Interviewer: What is the target, and where does the binder sit?

Designer: It is an ester cyclase from Pseudomonadota. The site is mostly a stretch of strands, with nonpolar residues among charged ones, plus neighbouring loops. All structures and binding effects here are computed predictions, not laboratory measurements.

Interviewer: The target's sequence is: MAGTNHDALSDFIEVVFNRGDTEAADGYFEPSLVDHAPWPDQPATVAGFKAGLAELRSSFPDLRMVLERTVVEGDLVVGHCTMSGTHLGEFMGAAPSGRTFSVEAIDIVRMRDGRIAEHWGVVDEAGIARQLGLSA

The starting design, a 71-residue minibinder, is: MTAMEELREIVRLVNLAEGHVYTVGEIRPAARPGYLRIRLDRRNPDGTVDPDKTLIVPLLVPPEEMPEMLQ

Backbone model:
Amino acid sequence: MAGTNHDALSDFIEVVFNRGDTEAADGYFEPSLVDHAPWPDQPATVAGFKAGLAELRSSFPDLRMVLERTVVEGDLVVGHCTMSGTHLGEFMGAAPSGRTFSVEAIDIVRMRDGRIAEHWGVVDEAGIARQLGLSA
Amino acid sequence: MTAMEELREIVRLVNLAEGHVYTVGEIRPAARPGYLRIRLDRRNPDGTVDPDKTLIVPLLVPPEEMPEMLQ
Repeated sequence: MAGTNHDALSDFIEVVFNRGDTEAADGYFEPSLVDHAPWPDQPATVAGFKAGLAELRSSFPDLRMVLERTVVEGDLVVGHCTMSGTHLGEFMGAAPSGRTFSVEAIDIVRMRDGRIAEHWGVVDEAGIARQLGLSA
Repeated sequence: MTAMEELREIVRLVNLAEGHVYTVGEIRPAARPGYLRIRLDRRNPDGTVDPDKTLIVPLLVPPEEMPEMLQ
């Protein structure tokens, strides 16, 4: 149901991304997750997602994802999000700068049996780099 | 579904969720083998590109489809 699939994405974002409860992450994914947008240098698996998120949170301990708008189309849930953080750990080879970022991100998930079965991710990477002073 | 069809679907869904018009811009090989790094450019109402609003789509592309995608 559309409302149930919306709640699953919303709960995943709050529990896993925002609270950093990577132990809970296993409950939100199908074991055979197809991740079309894996974290850099991580396998496209649930384990890779957890490892990548842990690295991202080490760089940005206050990492936050706010779900601004959700569109549900069949078993797809598309979340328009704002992702933010403070650069307090090493990120992409750069020493922490103390600067903040706030960028748009779109996550597309296909839900199956109440769990995320597929994921596509789209993020304003140029905005992150610009706001952190990492590139021109 | 081909990689091009997948890309079109991603763009459609992004535009639906954003309420803005993004179009495919630069496509480059990504550092991750087998992937393309696809920039989406946000279009202003007058059709020009907003240079400060881009999104990056990682897309896994089968080897046989790669030449067409990079054209």

Would you expect I10M/V14F/P58D to bind less well than the start?

Designer: Yes, far weaker binding is predicted. Originally, binder Ile10 and Val14, in the first helix, rest against target Trp120 and Ile106, while binder Pro58, in the third strand, meets target Ala37. The new design has no reliable placement on the target, so contacts cannot tell us which change is responsible.

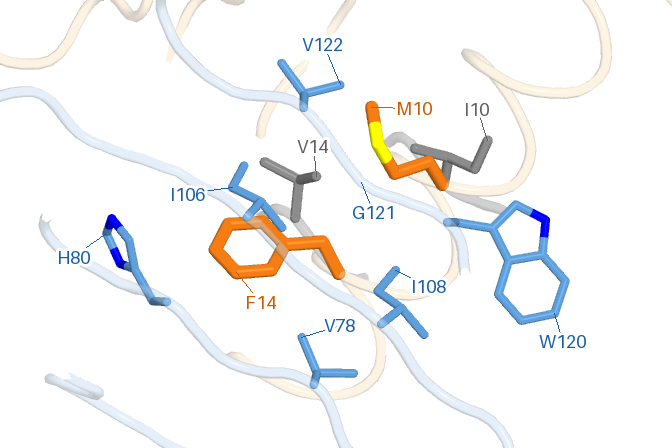
I10M and V14F near target Ile106, Ile108 and Trp120, with old side chains gray, new ones orange and target residues blue. These views use one predicted model apiece and draw its polar contacts as dashes; a bond that most other predictions lack is treated as absent in the text.

Interviewer: What would you expect L16A/A17L/R37V to do to binding?

Designer: Weaken it greatly, the prediction says. Binder Leu16 and Ala17 lie against target Val71 and Val78, and binder Arg37 forms a salt bridge with target Glu125. The changes reshape that helix face and remove the charge, and no convincing complex emerges. The starting design stays.

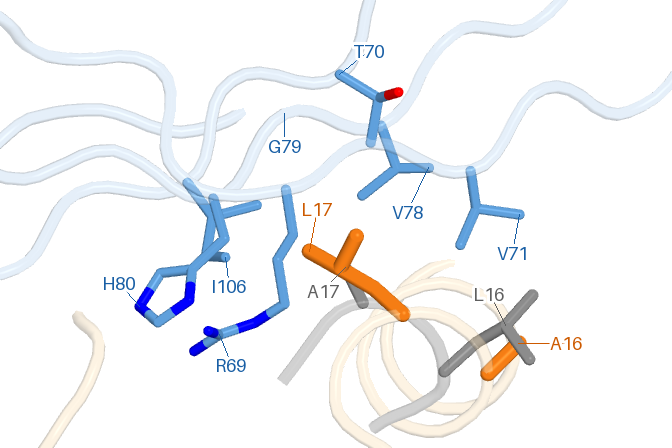
A17L and L16A near target Arg69, Val71 and Val78.

Interviewer: What does R42Q/D52N/L55A do to affinity?

Designer: It sharply reduces predicted affinity. Binder Arg42 and Asp52 only graze the target, whereas binder Leu55 sits against target Ile106, Val122 and Asp124. Shortening that leucine is a plausible cause, but it is not isolated, and the new binding geometry is uncertain.

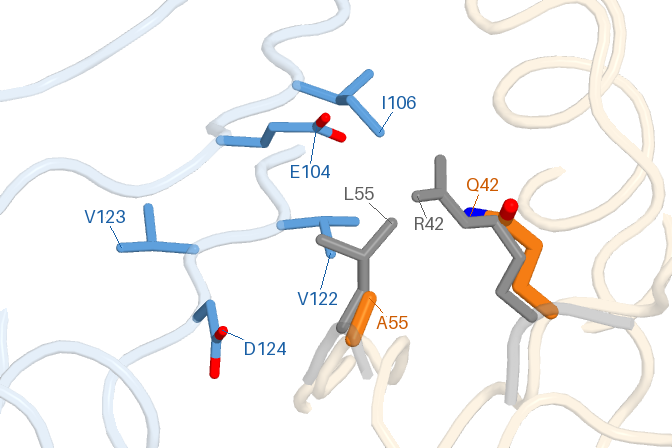
L55A and R42Q near target Glu104, Ile106 and Val122.

Interviewer: Is weaker binding expected from A17V?

Designer: No, much stronger binding is predicted. Binder Ala17 touches target Val78 and makes a backbone hydrogen bond to target Arg69. Valine keeps both and also packs against target Arg69, Thr70, Val71, His80 and Ile106. Its branched, nonpolar side chain probably fills space that alanine leaves empty. This becomes the best design so far.

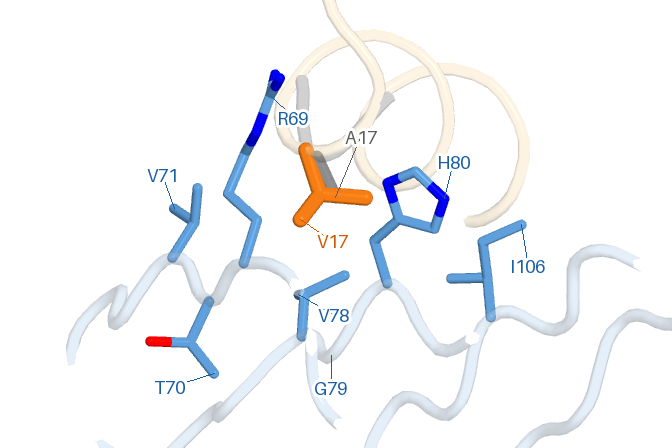
A17V among target Arg69, Val71, Val78 and His80.

Interviewer: What should V17D do to binding, if anything?

Designer: It is expected to weaken it. Binder Asp17 gains a salt bridge with target Arg69, but loses the backbone hydrogen bond and the packing against target Thr70, Val71, Val78 and Ile106. A charge pair apparently cannot replace that fit, so valine stays.

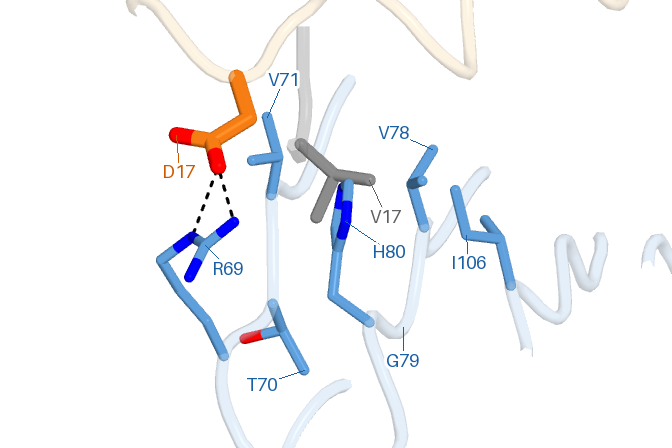
V17D beside target Arg69, Val78 and His80.

Interviewer: How does E6R affect affinity?

Designer: It lowers the computed affinity. Binder Glu6, early in the first helix, hydrogen-bonds to target Trp120, while arginine finds no lasting contact. Glutamate can accept a bond from the tryptophan's ring NH and arginine's side chain cannot, which may explain the loss.

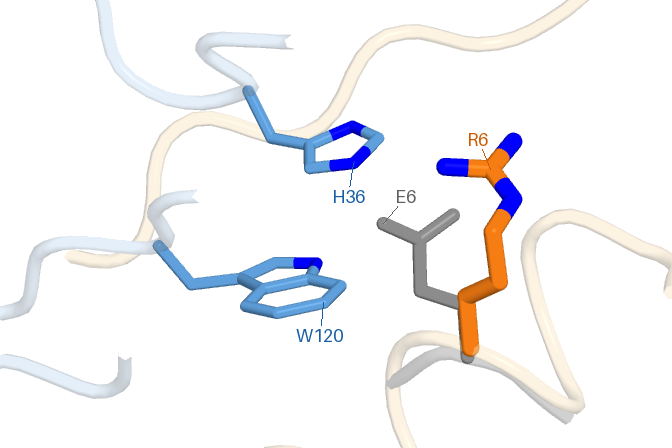
E6R near target His36 and Trp120.

Interviewer: Should R12M/L16Y/E18S bind less well than the best design so far?

Designer: Yes, weaker binding is expected. Methionine gives up the salt bridge from binder Arg12 to target Glu73. Binder Tyr16 still meets target Val71, and binder Ser18 keeps target His80 but no longer reaches target Ile106. Either loss could matter.

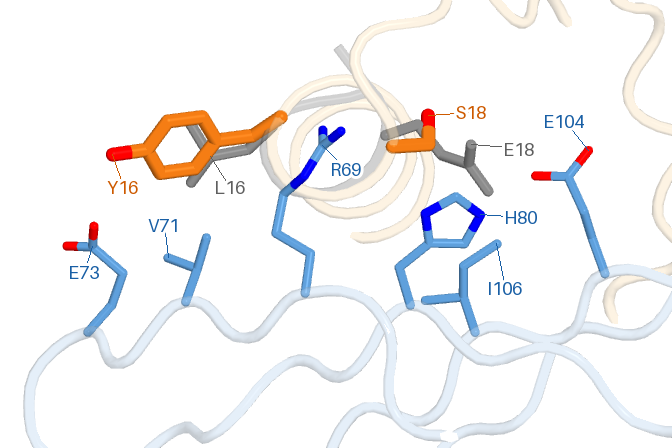
E18S and L16Y near target Val71, His80 and Ile106.

Interviewer: What do you expect from E18R/Y35F/P58S?

Designer: Weaker predicted binding. Binder Glu18 sits near the like-charged target Glu104, and arginine turns that into a salt bridge. Binder Phe35 loses the tyrosine's hydrogen bond to the backbone of target His36, though binder Ser58 gains one. Elsewhere, binder Tyr22 loses its bond to target Glu104, and binder Val17 and Leu55 lose some packing. These mixed effects point to no single cause.

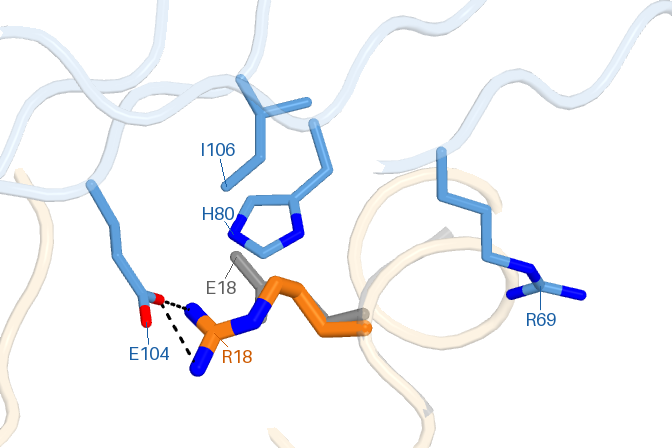
E18R beside target His80, Glu104 and Ile106.

Interviewer: What happens to affinity with V17N?

Designer: It is predicted to fall. Of the valine's contacts, binder Asn17 retains only target His80, and the backbone bond to target Arg69 goes too. Asparagine is neutral, so polarity or shape, even without aspartate's charge, seems enough to spoil the fit.

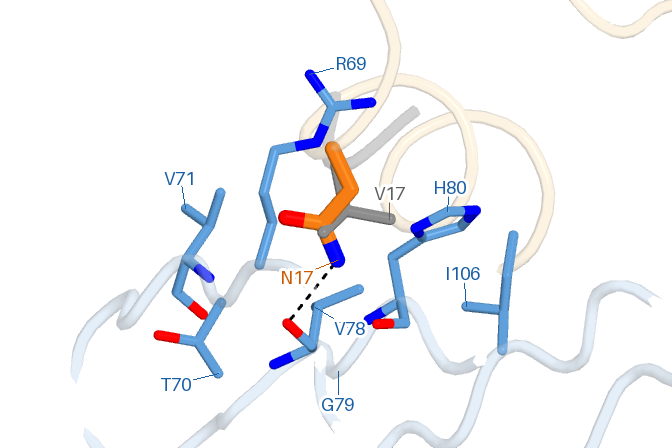
V17N among target Arg69, Val71, Val78 and His80.

Interviewer: Would you expect T54E to weaken binding?

Designer: Yes, that is the prediction. Binder Thr54, in a loop, just brushes target Asp124 and Ala126, and glutamate settles against that alanine. A negative charge near the aspartate might be unfavourable, but the contacts do not clearly explain the result.

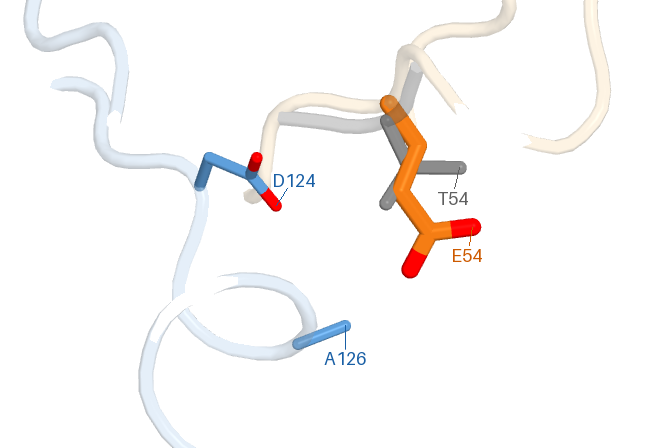
T54E near target Asp124 and Ala126.

Interviewer: What would L16V/R37N/P58V do to binding strength?

Designer: It is predicted to drop steeply. These changes affect binder Leu16 at target Val71, binder Pro58 at target Ala37, and the salt bridge from binder Arg37 to target Glu125. The design has no dependable bound arrangement, and the effects cannot be separated.

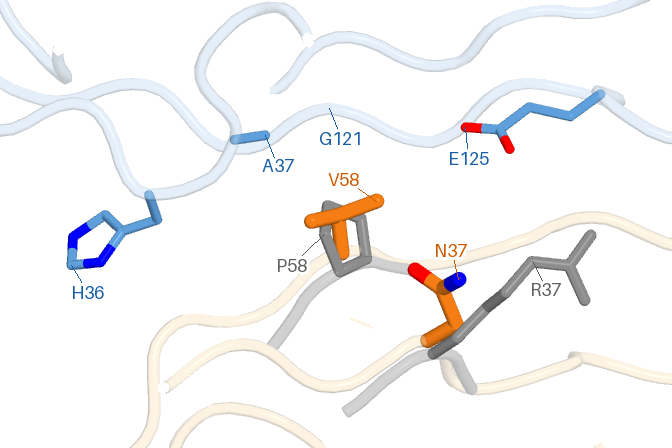
P58V and R37N near target Ala37 and Glu125.

Interviewer: What does E18R/I56N/V57W do to affinity?

Designer: It raises the modelled affinity. Binder Val57 touches only target Val122, while tryptophan also covers target Ile106, Ile108, Trp120 and Gly121. Binder Arg18 pairs with target Glu104. Meanwhile, binder Asn56 loses the isoleucine's backbone bond to target Val123 and its packing against target Glu125, and binder Ile10 leaves target Trp120. The broad aromatic ring plausibly outweighs those losses, though its contribution is not isolated. All three changes join Val17 in the best design so far.

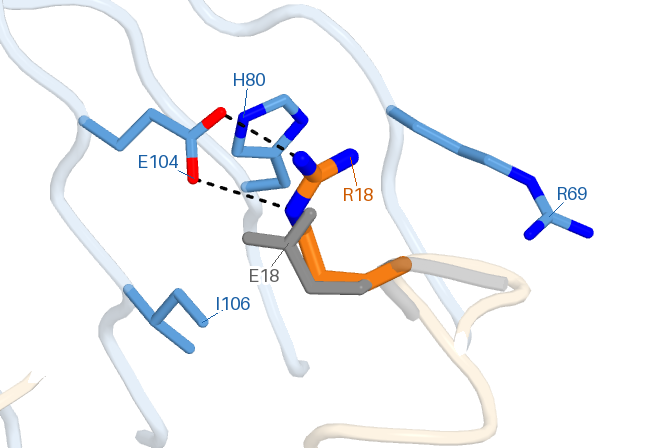
E18R near target Arg69, His80 and Glu104.

Interviewer: Would you expect L13I to bind less well than that design?

Designer: Yes, far weaker binding is predicted. Binder Leu13 nestles against target Val78 and Ile108, and with isoleucine the binder cannot be placed with confidence. The two are the same size, but isoleucine branches closer to the backbone, which may suit neither this patch nor the helix.

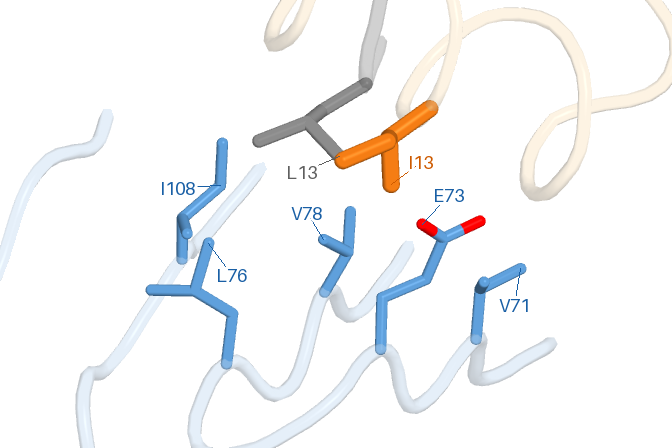
L13I near target Leu76, Val78 and Ile108.

Interviewer: What, if anything, should Y35F/D52N/L55I do?

Designer: Probably little, as predicted binding is about the same. Binder Phe35 loses the bond to target His36, binder Asn52 loses an already faint contact, and binder Ile55 keeps only target Val122. Binder Val17 loses its bond to target Arg69, while binder Arg32 gains one to the backbone of target Pro38. The contacts do not fully explain this tolerance. The changes are not kept.

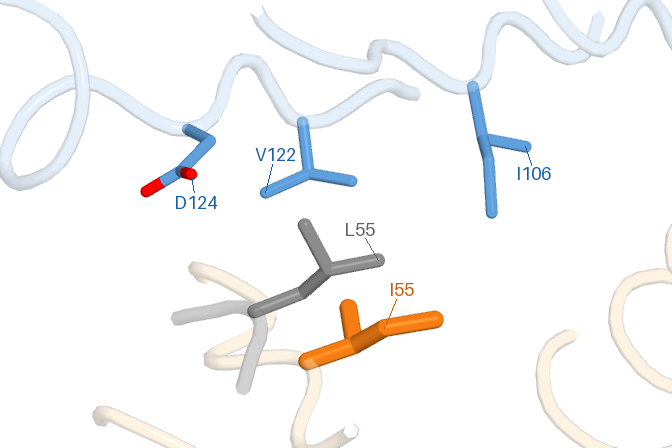
L55I beside target Ile106, Val122 and Asp124.

Interviewer: How does affinity respond to R32D?

Designer: It is computed to decrease. From its loop, binder Arg32 lies against target Pro38 and hydrogen-bonds to the backbone of target Gln42. Aspartate holds neither contact, presumably because it is short and lacks arginine's hydrogen-bond donors.

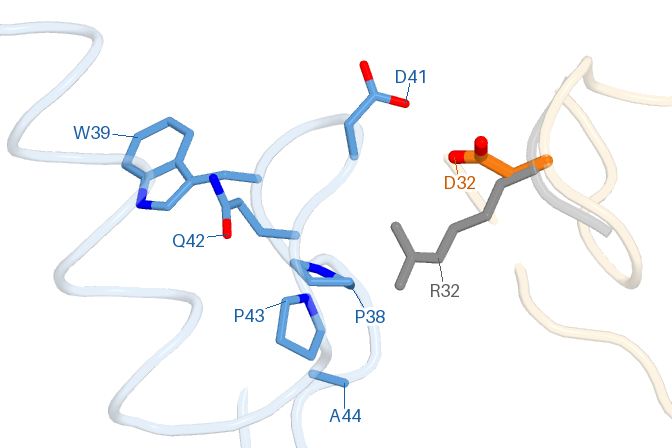
R32D near target Pro38, Trp39 and Gln42.

Interviewer: Should R18T bind less well than the best design so far?

Designer: No, better binding is predicted, and the change is kept. Binder Thr18 gives up the salt bridge with target Glu104 but still rests against target His80 and Ile106. Its backbone now bonds to target Arg69, while that of binder Leu16 no longer does. A compact residue may let the helix seat better, and the salt bridge appears dispensable.

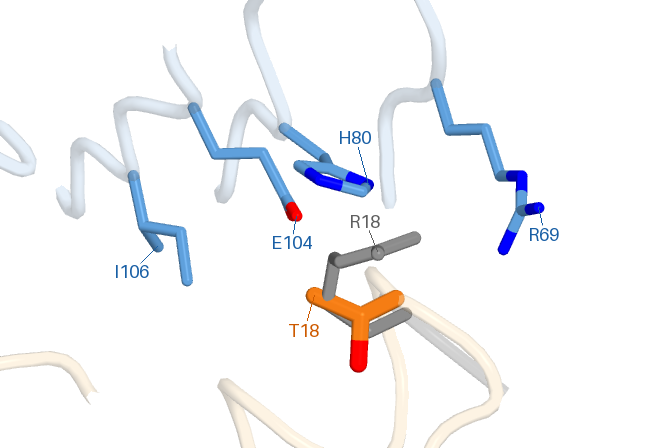
R18T beside target Arg69, His80, Glu104 and Ile106.

Interviewer: Which design comes out best overall?

Designer: The one carrying A17V/E18T/I56N/V57W, predicted to bind far better than the start, with a confidently modelled interface. Its sequence is: MTAMEELREIVRLVNLVTGHVYTVGEIRPAARPGYLRIRLDRRNPDGTVDPDKTLNWPLLVPPEEMPEMLQ

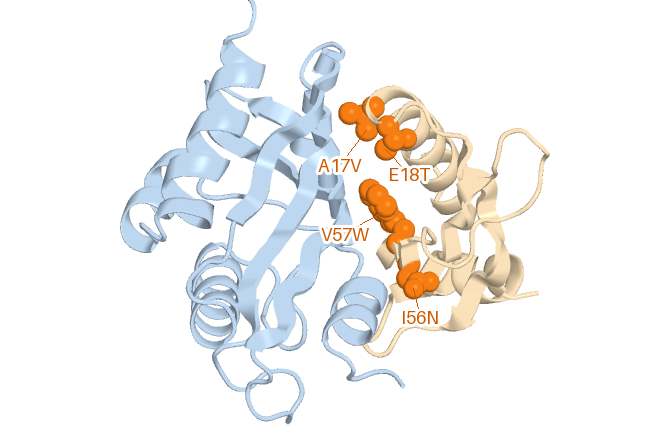
The final complex, with the target pale blue, the binder pale orange and the side chains changed by A17V/E18T/I56N/V57W as orange spheres.

Interviewer: So what does this target want from a binder?

Designer: The predictions favor closely fitted nonpolar side chains over its strands. On the binder's helix, that means Leu13 against target Val78 and Ile108, Val17 against target Val71, Val78 and His80, and a compact Thr18 against target His80 and Ile106. On the binder's third strand, they favor aromatic Trp57 across target Ile106, Ile108 and Trp120, although that evidence comes from a combined change.

Around this core, they favor a hydrogen-bond acceptor, binder Glu6, for target Trp120 and a long donor, binder Arg32, for the target loop around Gln42. Binder Arg12, paired with target Glu73, may help too. They disfavor aspartate or asparagine at binder position 17, charge reversals at 6 and 32, glutamate at 54, and even the seemingly mild swap to isoleucine at 13.